Student: The site has a conspicuous tryptophan, just ahead of a closely spaced pair of cysteines. What protein is this?

Tutor: A bacterial TlpA family protein disulfide reductase. All structures and binding outcomes here come from computed models, and none is measured.

Student: The target sequence is: MKRVANGVLKKLLTCCILTVLLRGTSMPAQSCSTESDPATRTKVGTQMPAFTVTDSDGKTFSLKSQRGKVVVLNFWATWCGPCKYEIPRLEKEIWQRYKSDPNFVMMAIAREQTDKEIVPFQKSSHFSYPIASDPKRSTYGLFAESGIPRSYVVDGDGKILFQTVGYCEGDFDHMKAEIEQALQKPHK

The starting design, a 65-residue minibinder, is: QEPSFSQDGPSPEEQEFFEEFMRRLEELYEALENLGDPELQDQLLDQFYEDGYKQYQELRRRQQQ

Modelled complex:
Amino acid sequence: MKRVANGVLKKLLTCCILTVLLRGTSMPAQSCSTESDPATRTKVGTQMPAFTVTDSDGKTFSLKSQRGKVVVLNFWATWCGPCKYEIPRLEKEIWQRYKSDPNFVMMAIAREQTDKEIVPFQKSSHFSYPIASDPKRSTYGLFAESGIPRSYVVDGDGKILFQTVGYCEGDFDHMKAEIEQALQKPHK
Amino acid sequence: QEPSFSQDGPSPEEQEFFEEFMRRLEELYEALENLGDPELQDQLLDQFYEDGYKQYQELRRRQQQ
Repeated sequence: MKRVANGVLKKLLTCCILTVLLRGTSMPAQSCSTESDPATRTKVGTQMPAFTVTDSDGKTFSLKSQRGKVVVLNFWATWCGPCKYEIPRLEKEIWQRYKSDPNFVMMAIAREQTDKEIVPFQKSSHFSYPIASDPKRSTYGLFAESGIPRSYVVDGDGKILFQTVGYCEGDFDHMKAEIEQALQKPHK
Repeated sequence: QEPSFSQDGPSPEEQEFFEEFMRRLEELYEALENLGDPELQDQLLDQFYEDGYKQYQELRRRQQQ
């Protein structure tokens, strides 16, 4: 019987290393357009719509109760391809970095899904930031007509500092900078 | 290049792609569990996601031809 550790390590190294070596000519990640999207109902510089959702732990989350904090919102769904590629970056580069900062809050709201769909998905996808369902689209609809993922950075006064539709590396890097900058400023 | 987003759910090709992607992700986590090298684990996971995203973008590009 082959030793499982040797066989698994060899397959891992062959698969992962060969993939890396064979794809060394891949193009850099593209920047996204943040131009006006006709499906978007919100605008940077304006007040974020008020809403309340219940997270997957049964806790109420409302934007109003988060005054004084930098709020990151993400609209997603378990079936959304680009959303899946955003997850590890949201987890590693935002949630894990800022989750212990008392001035930071994050909520990922699943469009048209229930906890029965999103809770098992969170477990199998290995991420830990807070999630909430929006089964009737009543929260998502305040922000947009269509298109996910969507991300928002909101300051302590409820003003939208940054918004996106879709995922690309450049827009994600911009979002990270907005969060960091907003957390360094005094909150009112 | 254009931002990647979804409006009303995946095509059958996209669903098949992500089912395979999630299966490979599970296999990768199982294999990495025993490495004992967190830095290498991070690098391999990062590369896995980067490669998957490039493959997904290519699939989307072909669907638009």

How do they meet?

Tutor: The binder's opening loop runs past that tryptophan, target W79, and its two helices lie against target residues including L12, Y85 and H126. Each mutant is compared with the template, the best design so far.

Student: What does Y29F do to the binder?

Tutor: Predicted affinity decreases. Y29, in the first helix, packs on target H126, and the mutant has no reliable pose. Only a hydroxyl is removed, so that group may matter, though no hydrogen bond is seen to explain why.

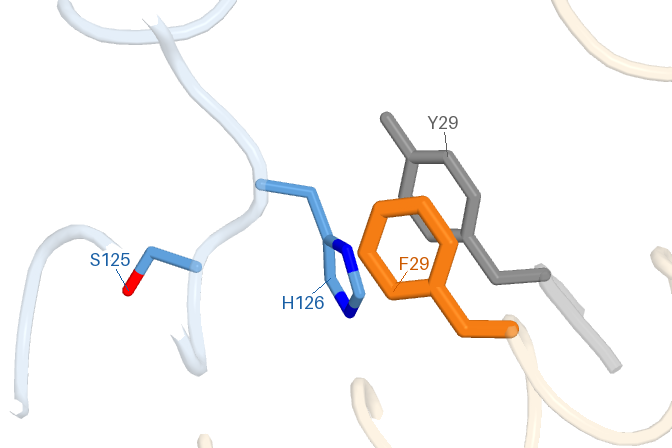
Y29F near target S125 and H126, with the old side chain gray, the new one orange and target residues blue. Throughout, dashed lines are the polar contacts of just the one model drawn; the description keeps to bonds found in a majority of the models.

Student: And Q57E?

Tutor: It is predicted to be neutral. Q57, in the second helix, only grazes target Q30, and glutamate makes no lasting contact. Binder M22 picks up target F121, but the template stays.

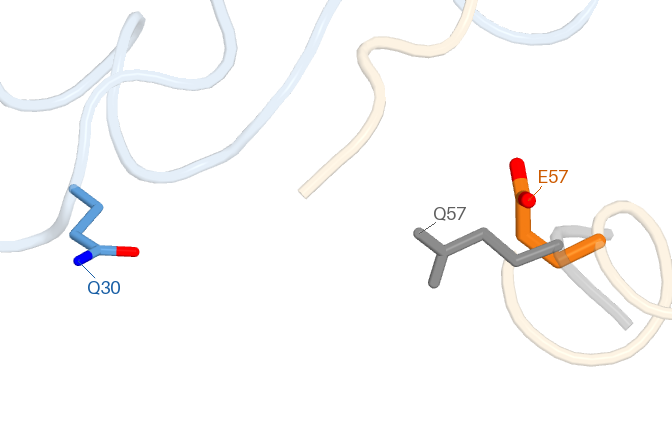
Q57E beside target Q30.

Student: What about E2L with L44S?

Tutor: The pair is predicted to be deleterious. Loop residue E2 has no steady partner, while L44, in the second helix, packs on target C16. Serine may be too small and polar there, but the mutant's placement is uncertain and neither swap is isolated.

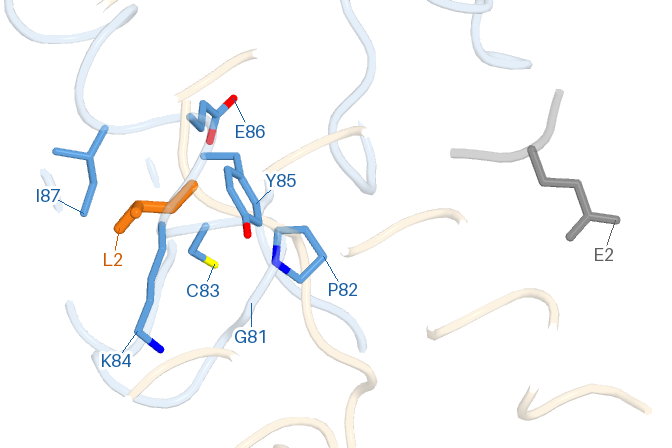
E2L, with the mutant laid onto the earlier pose and target residues G81 through I87 drawn.

Student: How do P3L, D8P and D42N fare together?

Tutor: They come out behind in the prediction. In the loop, P3 rests on target G166 and D8 brushes W79; D42, in the second helix, brushes target K92. The mutant has no convincing pose. Removing one proline and adding another could reshape the loop, though the lost charges might also matter.

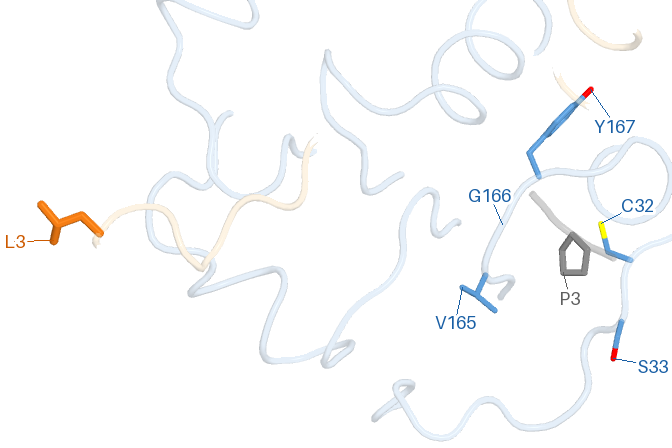
P3L, with the mutant laid onto the earlier pose, near target C32, S33 and V165 through Y167.

Student: Suppose we combine F5V, M22H and Y56M.

Tutor: That is predicted to be damaging. F5 lightly touches target P82, I148 and several neighbours. M22, in the first helix, packs on target S125, and Y56, in the second, covers G81, P82 and Y85. Losing two aromatic rings may cost packing, but with no dependable pose the blame stays shared.

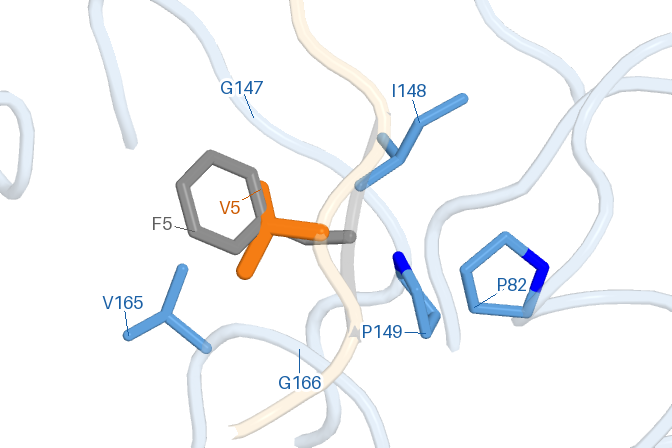
F5V among target P82, G147, I148, P149, V165 and G166.

Student: What happens with F18Y?

Tutor: The predicted affinity drops. F18, in the first helix, sits against target G81, K84 and Y85, and the tyrosine version cannot be placed with confidence. The spot may lack room or a partner for a hydroxyl.

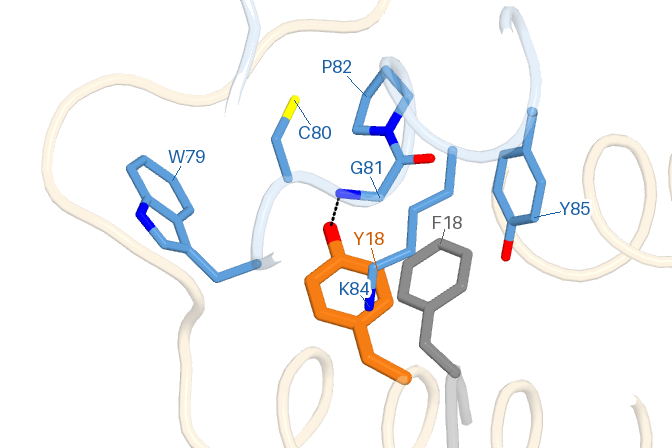
F18Y near target W79, C80, G81, P82, K84 and Y85.

Student: And A31L plus Y49F?

Tutor: This mutant falls behind in the prediction. A31, in the first helix, packs on target L12, and Y49, in the second, on P88. Extra bulk at the first or a missing hydroxyl at the second could be responsible; the pose is too uncertain to say.

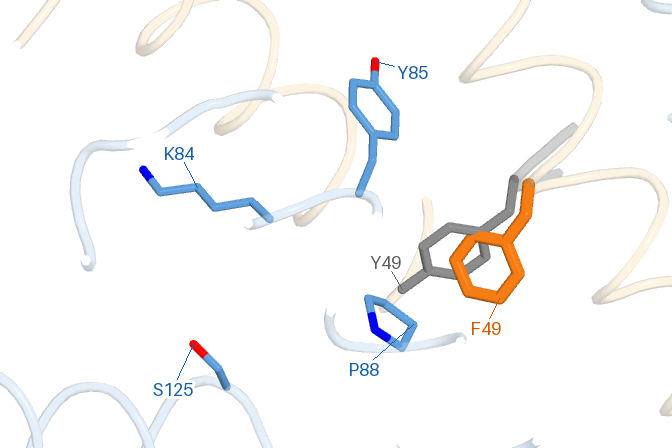
Y49F near target K84, Y85, P88 and S125.

Student: What comes of G9N, R24E and Y53L?

Tutor: Together they are predicted to be beneficial, and this becomes the template. Loop position 9 skims target W79 both before and after. In the first helix, R24 has no steady contact, whereas E24 packs on target V8 and forms a salt bridge with K11. In the second, Y53 packs on target Y85 and Y167 and hydrogen-bonds to the Y167 backbone; L53 keeps Y85 and meets E169 instead.

The pose shifts too, with binder F5 replacing S4 against target P82. The new charge pairing plausibly helps, but no single swap can take the credit.

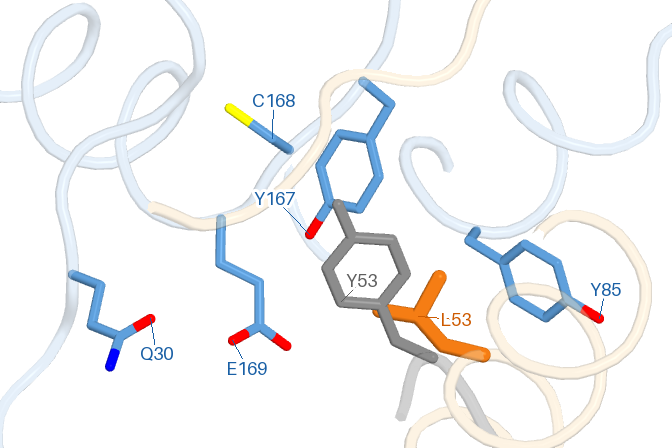
Y53L near target Q30, Y85, Y167, C168 and E169.

Student: What does S4A do?

Tutor: It is predicted to be tolerated, with no real change. S4 hydrogen-bonds to the backbone of target V165 and packs on C168. Alanine keeps neither contact, so they appear dispensable. The template stands.

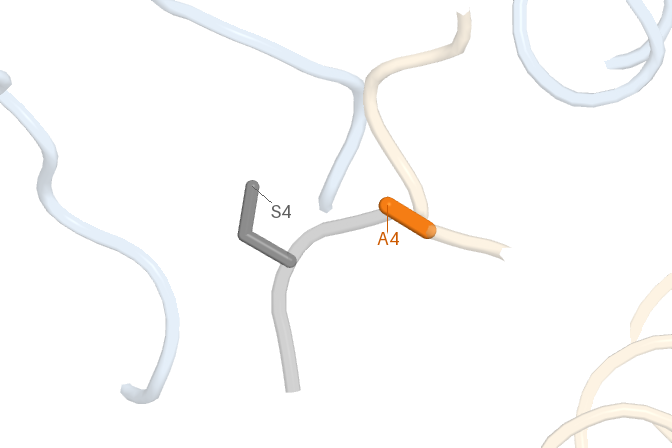
S4A, with the old binder laid onto the new pose and no target residue close enough to draw.

Student: And Q7M?

Tutor: Predicted affinity is about the same, so we leave it out. Loop residue Q7 packs on target C80 and P82 and hydrogen-bonds to the G81 backbone. Methionine loses that bond but adds packing on W79, perhaps an even trade. Both keep a backbone-to-backbone bond with target I148.

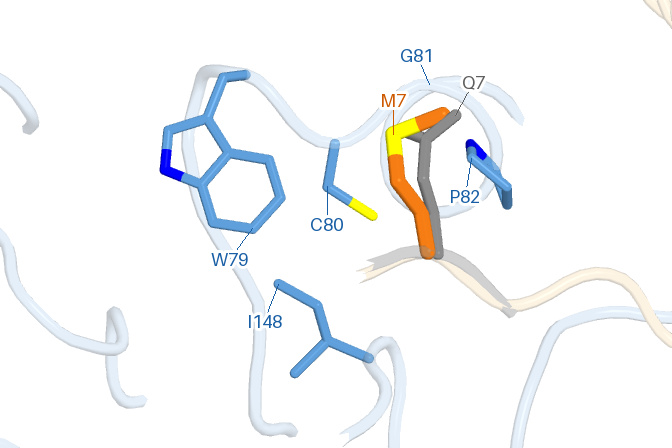
Q7M near target W79, C80, G81, P82 and I148.

Student: How about F18S, Y29L and F48L?

Tutor: They are predicted to be strongly deleterious, and no credible pose emerges. Three rings go at once: F18 from target G81, K84 and Y85, Y29 from H126, and the second helix's F48 from L12. Smaller side chains probably leave gaps, though their individual costs are unknown.

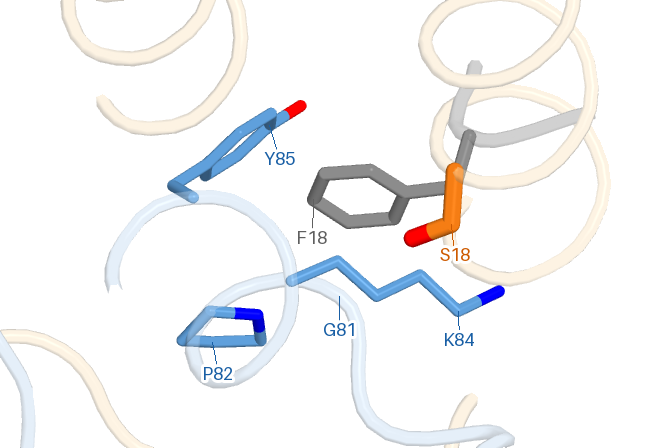
F18S near target G81, P82, K84 and Y85.

Student: What if S4A comes with F5L?

Tutor: Predicted affinity increases, and both swaps enter the template. A4 now rests on target G166 in place of serine's contacts with V165 and C168. L5, like F5, packs on target P82 and pairs its backbone with Y167. Since S4A alone is neutral, the gain likely comes from leucine or the combination. The contacts don't show why.

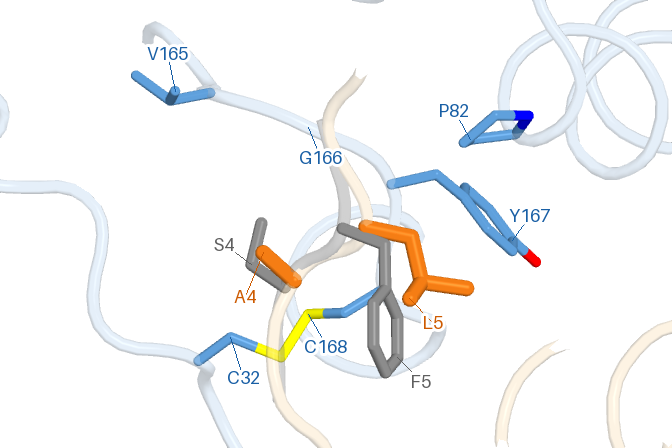
F5L and S4A near target C32, P82 and V165 through C168.

Student: What is the result of L5I, Y29D and Y56L?

Tutor: That mutant comes out far behind in the prediction, with no trustworthy pose. In the template, L5 meets target P82 and Y167, Y29 meets H126, and Y56 meets P82 and Y85. Isoleucine, like the earlier valine, branches next to the backbone and may fit this loop poorly. Both arrive alongside lost tyrosines, however, which could explain the drop just as well.

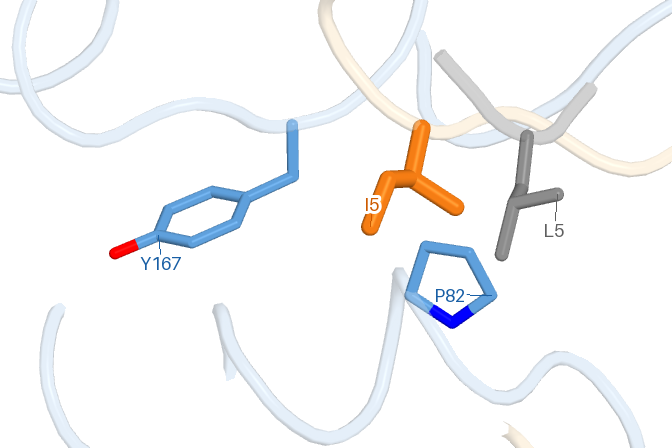
L5I beside target P82 and Y167.

Student: And E2N?

Tutor: The prediction is neutral, and the template is unchanged. Either side chain only skirts target C32, so the charge seems to matter little at this end of the loop.

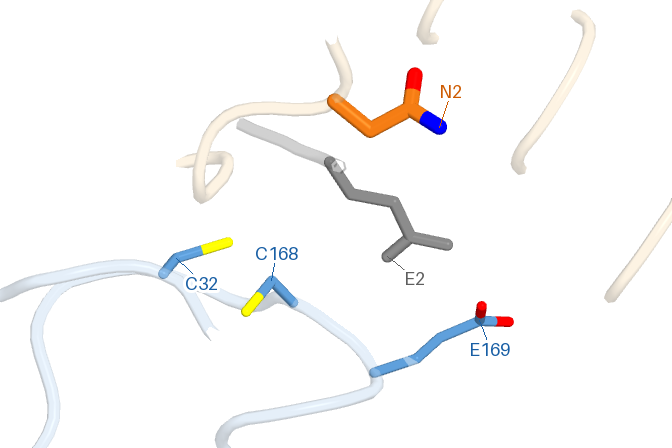
E2N near target C32, C168 and E169.

Student: What does G52S do?

Tutor: It is predicted to be highly advantageous and joins the template. G52, in the second helix, hydrogen-bonds to target Y85 through its backbone. Serine keeps that bond, adds another from its side chain and packs on Y85, while binder F21 moves from Y85 to K84. A small hydroxyl-bearing side chain seems to fill the space well, and serine may also steady the helix more than glycine.

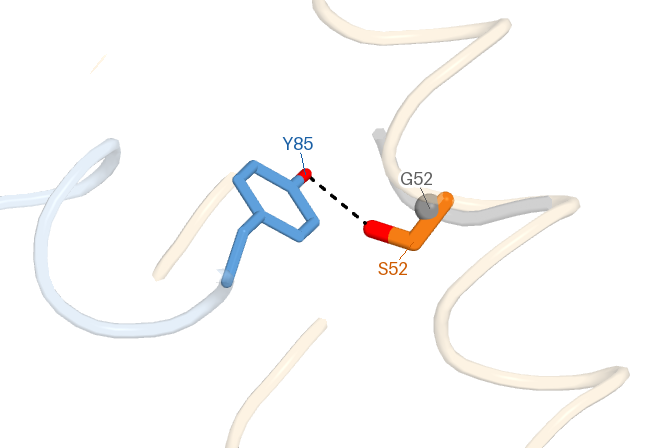
G52S beside target Y85.

Student: Which design is best overall?

Tutor: That one, carrying S4A, F5L, G9N, R24E, G52S and Y53L. Its modelled interface is confident, and it comes out far ahead of the start in the prediction.

Its sequence is: QEPALSQDNPSPEEQEFFEEFMRELEELYEALENLGDPELQDQLLDQFYEDSLKQYQELRRRQQQ

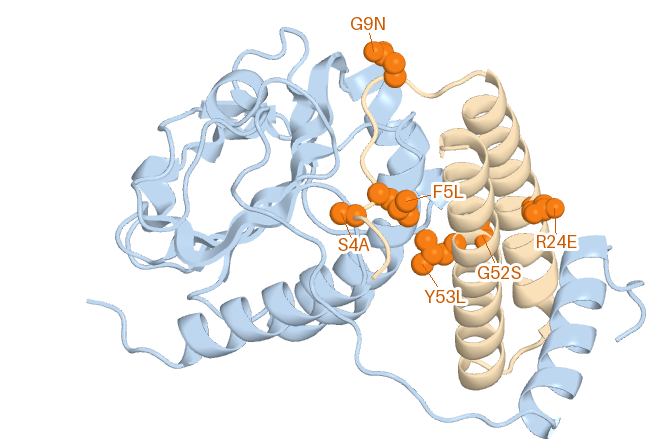
The final complex, with the target pale blue, the binder pale orange and side chains that differ from the start as orange spheres.

Student: So what does this target want from a binder?

Tutor: The predictions favor surrounding target Y85: serine at binder position 52 for hydrogen bonding, with F18, Y49, L53 and Y56 packing around it. They favor phenylalanine at 18 and tyrosine at 29, facing target H126. The loop holds on through backbone bonds from positions 5 and 7 to target Y167 and I148, with leucine at 5 against P82.

Nonpolar L28, L44 and F48 cover target L12, and acidic D8 and D46 pair with target R111 and K92, though none is tested alone. Glutamate at 24 belongs to a favored combination, but its salt bridge is absent from the final model. Positions 2, 4, 7 and 57 each tolerate a substitution.

The predictions argue against adding a hydroxyl at 18 or removing the one at 29, and against stripping several aromatic rings from the helices at once. More tentatively, they disfavor valine or isoleucine at 5 and a small polar residue at 44.